# Substitutions in a minibinder against a GNAT family N-acetyltransferase

The target is a GNAT family N-acetyltransferase from Micrococcales.

Target sequence: MTMELVQLHSFYAAPGFLLLAHEDGEAVGCVGLRALDAARGEVRHLFVRPEHRGGGLGRRLLDRTSELARAHGLRQLVLNTLATMTAARALYDAEGFEPIEPYVATPVEGVLFLGRDLDVRHHGTDAAGQ

Starting binder sequence: KVKFLNLVDNKEFFKILINYINIKKKIKKAKGSGDEEELKKAKKKLKKVRKAFRKFVRENREDEDEEELDDEEIDKLLDTILEFLKEMRQ

Modelled complex:
């Protein structure tokens, strides 16, 4: 566990970060940003506990991620997701993510690669109602 | 009310987590061996970890009017953070 935490810190080191949502002493959502290179950050582990879904928390986490990434000098956010993740795809679309060429090889079928330019501000409505 | 805690490049956060994990291990070991002095020492160190985390939350919260967390809330938050971080590795 301790060695895993040291590796996790390195994995999300600047310009990467972890953002936590909490309520009443409980973690209820999170998002990670991993530096992929000098210009790109990869959004990882965007998660909202089921009982907190539908209130826009996912969009708030992603918006804040974009703000922090831009402030740290990144120019693009990228991510990959399964095509079957309909609610997540609607959120990413509303937030200005568009299809891009794969940035990593994957044997998993049905993986979509999405990207968003951070030089263009997007504050779109959450289409999934998150 | 949901609040955001910014964890951007904060070595203090990870130090607190590592200390918390180590103290939990020491408490478990002391309870298993019946070593009351080591249990007392470990619980004293846990109070120091909670104090450090409370300070960290106060300094890194995005909402200035957030109330201070009590010891139970701190433990609960640290435990759920560790669960989230463990899941992010899968």
């Amino acid at each position: 566990m301790t060695m895993e935490l040291v590796q996790l810190h390195s994995f999300y080191a600047a310009p990467g970060f972890l953002l936590l949502a909490h309520e009443d002493g409980e973690a209820v959502g999170c998002v990670g940003l991993r530096a992929l290179d000098a210009a790109r950050g990869e959004v990882r582990h965007l998660f909202v506990r089921p009982e907190h879904r539908g209130g826009g928390l996912g969009r708030r986490l992603l918006d804040r991620t974009s703000e922090l990434a831009r402030a740290h000098g990144l120019r693009q956010l990228v991510l990959n997701t399964l095509a079957t993740m309909t609610a997540a795809r609607a959120l990413y679309d509303a937030e200005g993510f568009e299809p891009i060429e794969p940035y990593v090889a994957t044997p998993v079928e049905g993986v979509l690669f999405l990207g968003r330019d951070l030089d263009v501000r997007h504050h779109g409505t959450d289409a999934a109602g998150q | 009310k949901v609040k955001f805690l910014n964890l951007v490049d904060n070595k203090e956060f990870f130090k607190i987590l590592i200390n918390y994990i180590n103290i939990k291990k020491k408490i478990k070991k002391a309870k298993g061996s019946g070593d009351e002095e080591e249990l007392k020492k470990a619980k004293k160190k846990l109070k120091k970890v909670r104090k450090a985390f409370r300070k960290f939350v106060r300094e890194n919260r995005e909402d200035e009017d957030e109330e201070e967390l009590d010891d139970e809330e701190i433990d609960k938050l640290l435990d759920t953070i560790l669960e989230f971080l463990k899941e992010m590795r899968q």

Nothing here is measured in the laboratory: all structures and all effects on binding are computed predictions.

1. K3L with D9H in the binder, compared with the starting design, produces equivalent predicted binding. Position 3 lies in the binder's strand, where either side chain rests against target H22 and the backbone hydrogen bond to H22 persists. Loop position 9 has no lasting contact in either form. The starting design remains the current lead.

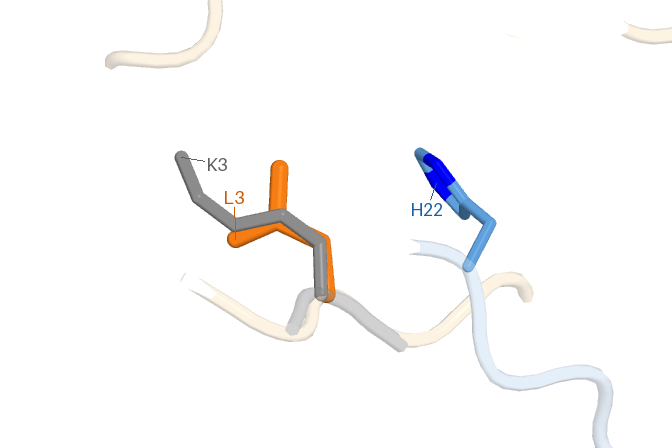
Binder substitution K3L beside target H22, with the old side chain gray, the new one orange and the target blue. Dashes in these pictures mark polar contacts in a single prediction; the text goes by what most predictions agree on, which may be fewer bonds.

2. In the V2L, R89W mutant, modelled binding is preserved. In the binder's opening loop, V2 meets target A21, E23, V28 and L57, whereas leucine keeps only L57. Near the other end of the chain, W89 settles against target E4 and L8, where arginine only grazes the surface. A loss and a gain may cancel, and neither substitution is kept.

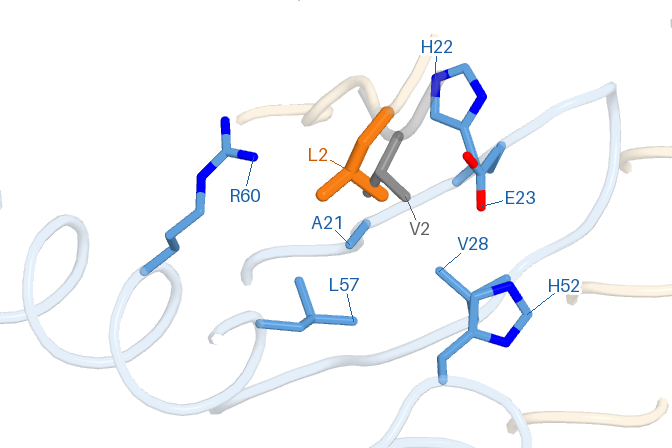
V2L with nearby target residues, including A21, E23, V28 and L57.

3. Introducing I21V is predicted to leave binding intact. In binder helix 1, I21 leans on target M1, while the shorter valine only brushes target T2 and L5. The M1 contact therefore seems to contribute little. The current lead is unchanged.

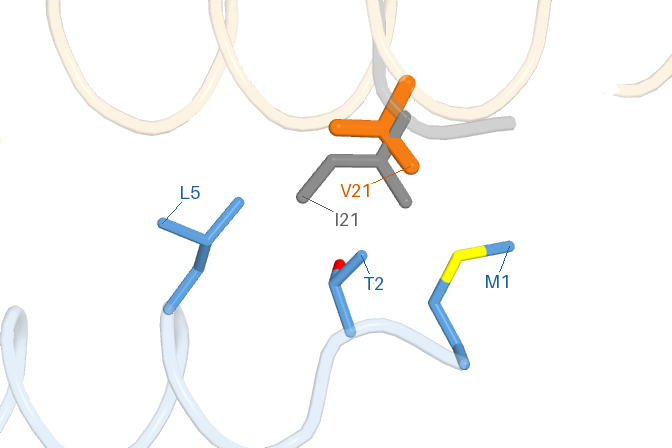
I21V with target M1, T2 and L5.

4. V2I with L5F yields a binder expected to grip the target just as firmly as the current lead. I2 retains target E23 and L57 but gives up A21 and V28. In the strand, F5 keeps the backbone hydrogen bond and contact with target L20, and its larger ring also reaches H22. This candidate is not carried forward.

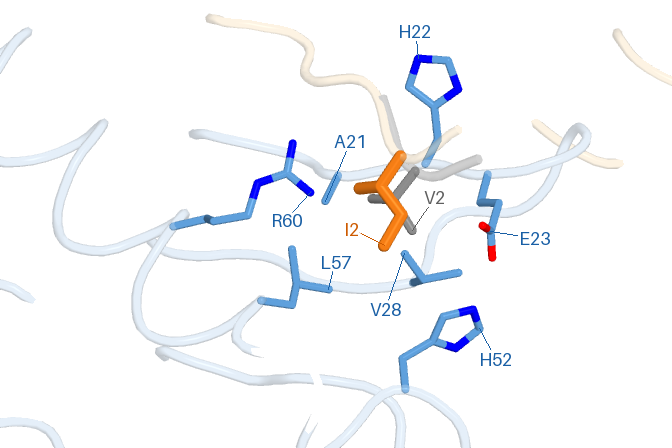
V2I with nearby target residues, including A21, E23, V28 and L57.

5. With F84V, predicted binding goes up. In binder helix 3, phenylalanine spreads over target L20, A27, V28, G29, C30, F47 and R49, while valine covers just A27, C30, F47 and R49. Along the same helix, L77 now reaches target E26 and E87 reaches target F47. A compact hydrophobic side chain may let the helix seat better, even though it touches less itself. This candidate becomes the current lead.

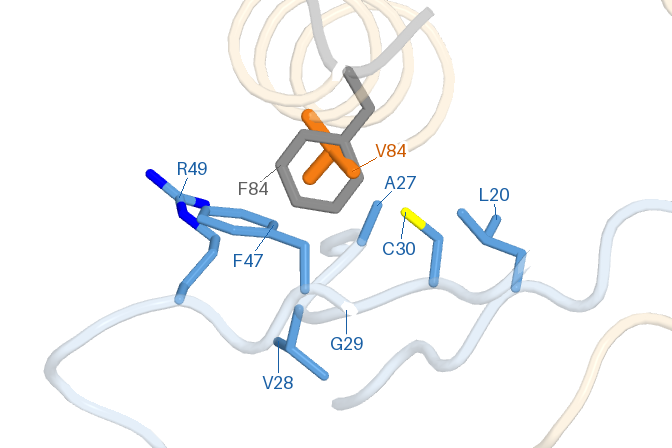
F84V among target residues including L20, A27, C30, F47 and R49.

6. Under F14W, computed binding is worse. Both rings project from helix 1 onto target L5, L8, H9 and L18, so the bulkier indole finds no new partner. Binder K11 loses target H9, while binder M88 gains target Y12. Crowding is possible, but the contacts give no clear explanation. F14 stays.

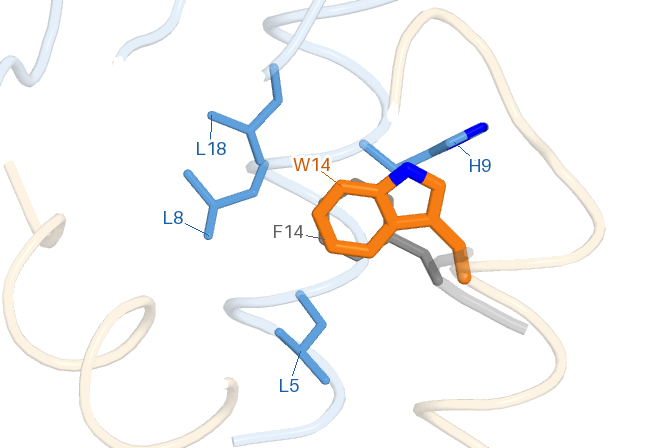
F14W with target L5, L8, H9 and L18.

7. E83D in the binder produces predicted binding equivalent to that of the current lead. E83, in helix 3, forms a salt bridge with target R49, and aspartate, one methylene shorter, makes no stable contact. The bridge appears dispensable, as is common for charge pairs that compete with water. The lead keeps E83.

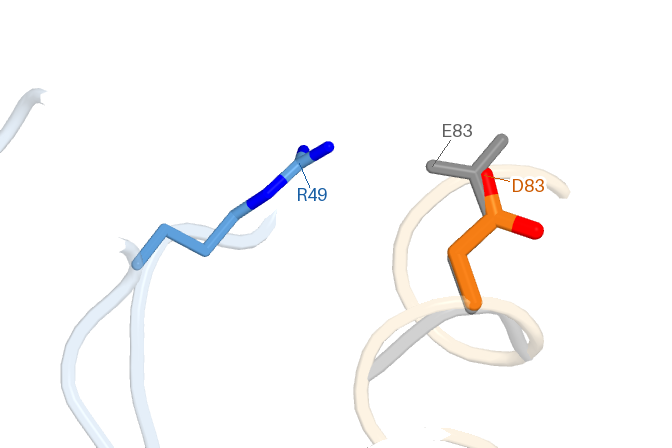
E83D with target R49.

8. In the F4Y, L5F mutant, modelled binding is enhanced. Like phenylalanine, the strand's Y4 lies against target A21, L57 and L61, but it trades L19 and R60 for R64. F5 again adds target H22 to its contact with L20. Farther along, binder N6 gains target L19, V8 gains target H72, and N10 forms a hydrogen bond to target H9. Neither substitution is tested alone, and L5F brings no net gain in candidate 4, so the credit belongs to the pair. Both enter the current lead.

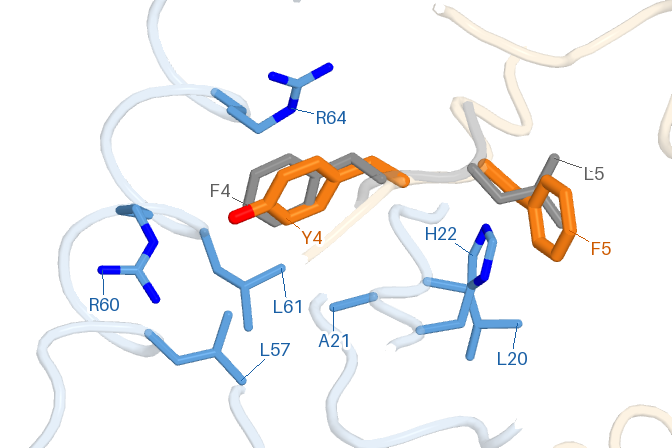
F4Y and L5F with target residues including L20, H22, L57, L61 and R64.

9. Introducing L7V is expected to lower binding. This strand position keeps its backbone hydrogen bond and contact with target L18, but the neighbouring binder residues N6 and V8 lose target L19 and H72, respectively. Valine is shorter and branches closer to the backbone, which may shift this end of the strand. L7 is retained.

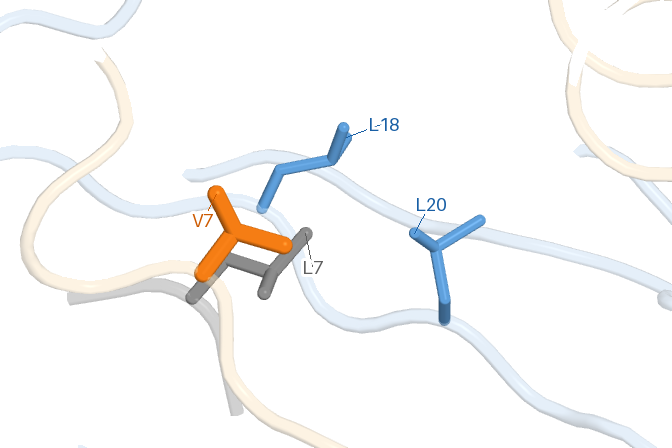
L7V with target L18 and L20.

10. Combining Y4F, N6D and T80A yields a binder predicted to grip far less firmly than the current lead. F4 loses target L57 and R64 while gaining R60. In the same strand, D6 forms a salt bridge with target R64, but binder E62 loses its own bridge to that arginine. In helix 3, A80 lacks the threonine hydroxyl that bonds to the backbone of target A27, and it no longer reaches E26. The blame cannot be assigned to one substitution, and all are dropped.

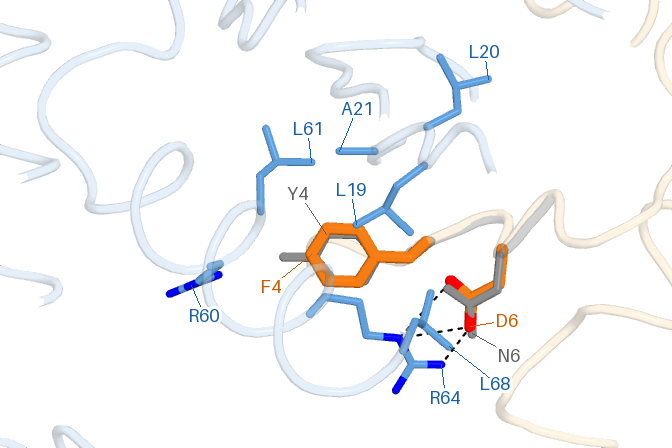
Y4F and N6D with target residues including L19, A21, R60, L61, R64 and L68.

11. With V84I and E87A, predicted binding goes down sharply. V84 nestles among target A27, G29, C30, F47 and R49, but isoleucine holds only C30. A87 also loses the contact that glutamate makes with target F47. Extra bulk at 84 may unseat helix 3, which would agree with the F84V result, although E87A could contribute too. The current lead stands.

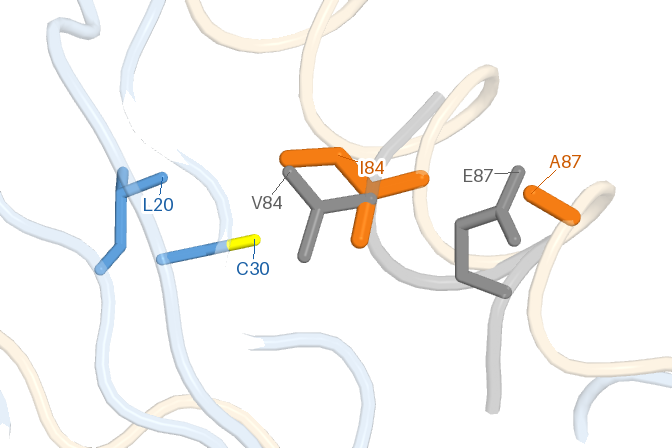
V84I and E87A with target L20 and C30, the old binder superimposed on the new pose.

12. Under L85A, modelled binding is worse. L85 extends from binder helix 3 to target L8, whereas alanine only skims target L5 and L8. The likely cost is poorer hydrophobic coverage of this target helix, and binder N10 and K11 also let go of H9 on that helix. L85 stays.

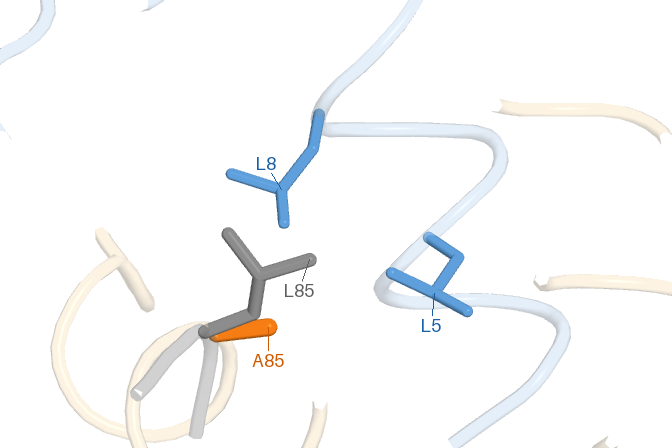
L85A with target L5 and L8.

13. V8N with T80N, compared with the current lead, produces looser predicted binding. In the loop after the strand, N8 keeps target F17 but loses H72. N80 still touches target A27, yet loses both the hydrogen bond to its backbone and the contact with E26. A polar side chain evidently needs suitable geometry to make that bond. Either substitution could cause the decline, and neither is kept.

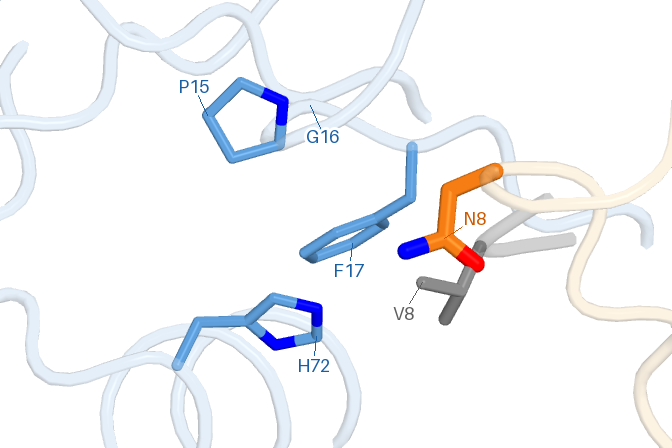
V8N with target P15, G16, F17 and H72.

14. In the V2N, K11Y, E87L mutant, computed binding is greatly diminished. N2 makes new hydrogen bonds to target E23 and R60, and L87 maintains the contact with target F47. In helix 1, however, Y11 loses the lysine's contact with target H9, while binder N10 and F14 lose target H9 and L8, respectively. The causes cannot be separated, but added hydrogen bonds clearly do not guarantee a better prediction. The candidate is set aside.

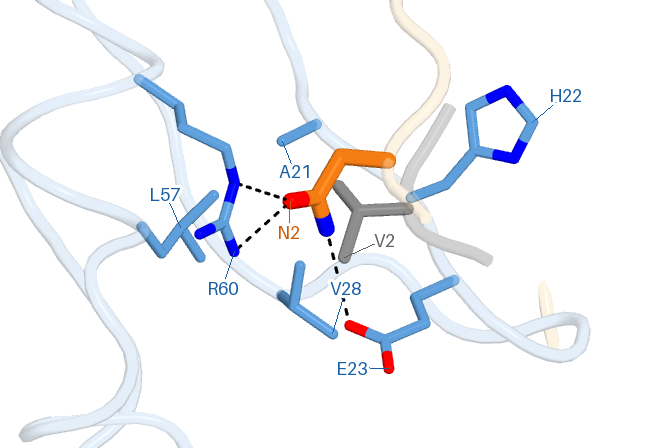
V2N with target residues including E23, L57 and R60.

15. Introducing Y4F, E87R and M88A together is predicted to raise binding. F4 keeps target A21, L57, L61 and R64 and adds R60. R87 lies against target F47, as glutamate does. Near the end of helix 3, A88 touches target H45 and F47, giving up methionine's contacts with Y12, L18 and C30 and the backbone hydrogen bond to H45. Binder V84 gains target V28, while L85 loses target L8. Less bulk might help the helix settle, but the contacts do not establish why the combination helps. All three substitutions pass into the current lead.

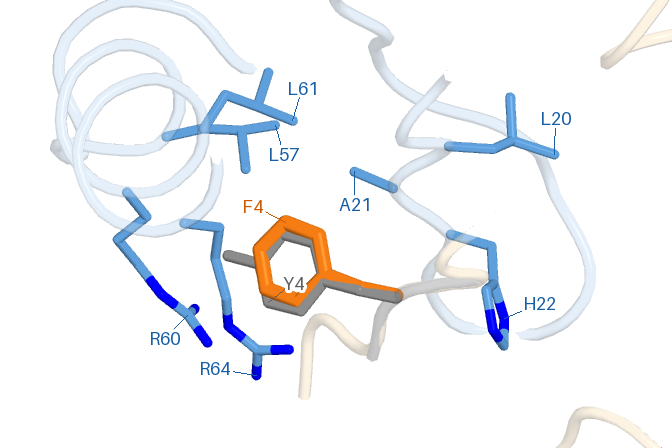
Y4F with target residues including A21, L57, R60, L61 and R64.

16. L7Y yields a binder expected to grip the target much less firmly than the current lead. Tyrosine spreads across target L18, L19 and L20, but the backbone hydrogen bond to L18 disappears. The large ring probably pushes the paired strands out of alignment. Taken with L7V, this suggests a site that suits the size and shape of leucine, which is retained.

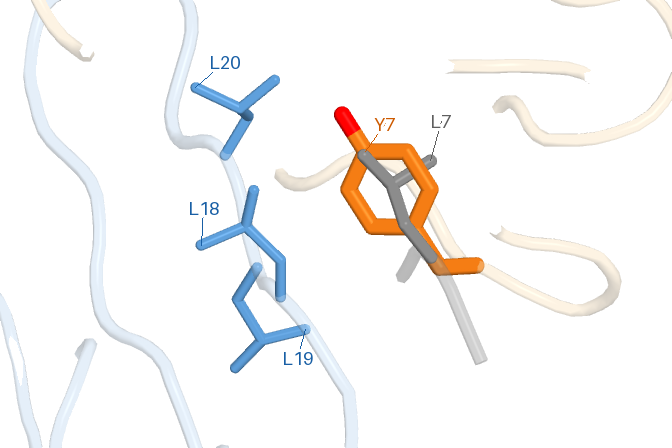
L7Y with target L18, L19 and L20.

17. With K3L alone, predicted binding goes down. The backbone hydrogen bond and contact with target H22 both survive, so the contacts do not account for the decline. The same substitution is tolerated in candidate 1, but there it accompanies D9H in an earlier design. The current lead keeps K3.

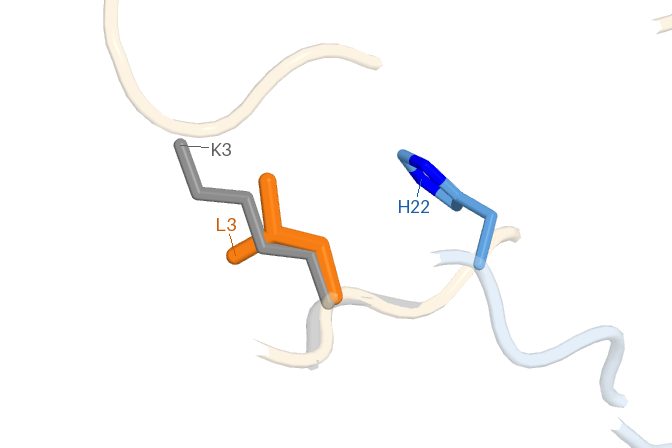
K3L with target H22.

18. Under V8D and K76L, modelled binding is unaffected. D8 exchanges valine's contact with target F17 for glancing approaches to A14, G16, F17 and H72. In helix 3, L76 still meets target E26 but loses the salt bridge to it and the contact with G25. These interactions seem to matter little here, and the current lead is unchanged.

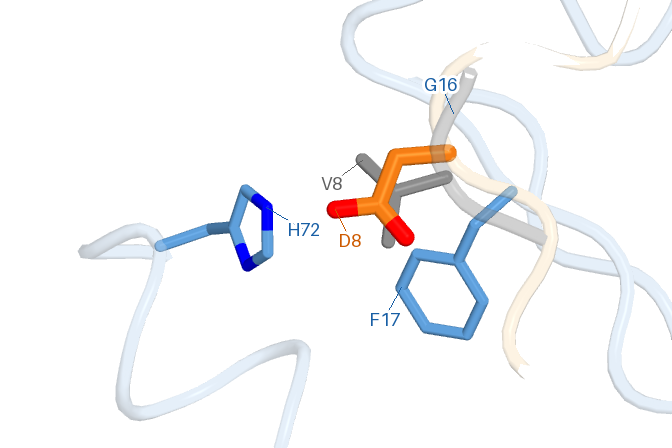
V8D with target G16, F17 and H72.

The best design overall is candidate 15. It differs from the start by L5F, F84V, E87R and M88A, with position 4 restored to phenylalanine. Its predicted binding is far better than that of the starting design, and its interface is modelled with confidence.

Final binder sequence: KVKFFNLVDNKEFFKILINYINIKKKIKKAKGSGDEEELKKAKKKLKKVRKAFRKFVRENREDEDEEELDDEEIDKLLDTILEVLKRARQ

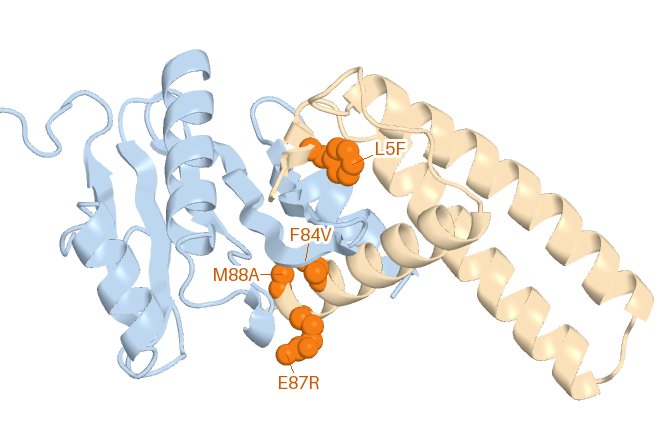
The whole final complex, with the target pale blue, the binder pale orange and the side chains that differ from the start as orange spheres.

The predictions favor a binder strand whose positions 3, 5 and 7 pair, backbone to backbone, with target H22, L20 and L18. The best design has lysine at 3, phenylalanine at 5 and leucine at 7, where valine and especially tyrosine should be avoided. An aromatic ring at binder position 4 covers target A21, L57 and L61, and both phenylalanine and tyrosine appear in improved candidates. In helix 1, phenylalanine is preferred to tryptophan at 14, facing target L5, L8, H9 and L18.

In binder helix 3, the clearest predicted gain comes from a compact valine at 84, against target A27 to C30, F47 and R49. Leucine is preferred to alanine at 85. Threonine at 80, bonded to the backbone of target A27, is also favored, as are arginine at 87 and alanine at 88, although that evidence comes only from combined substitutions. The salt bridges from binder positions 76 and 83 appear optional. Above all, the predictions favor side chains that fit without disturbing the strand pairing, and they argue against adding bulk at binder positions 7, 14 and 84.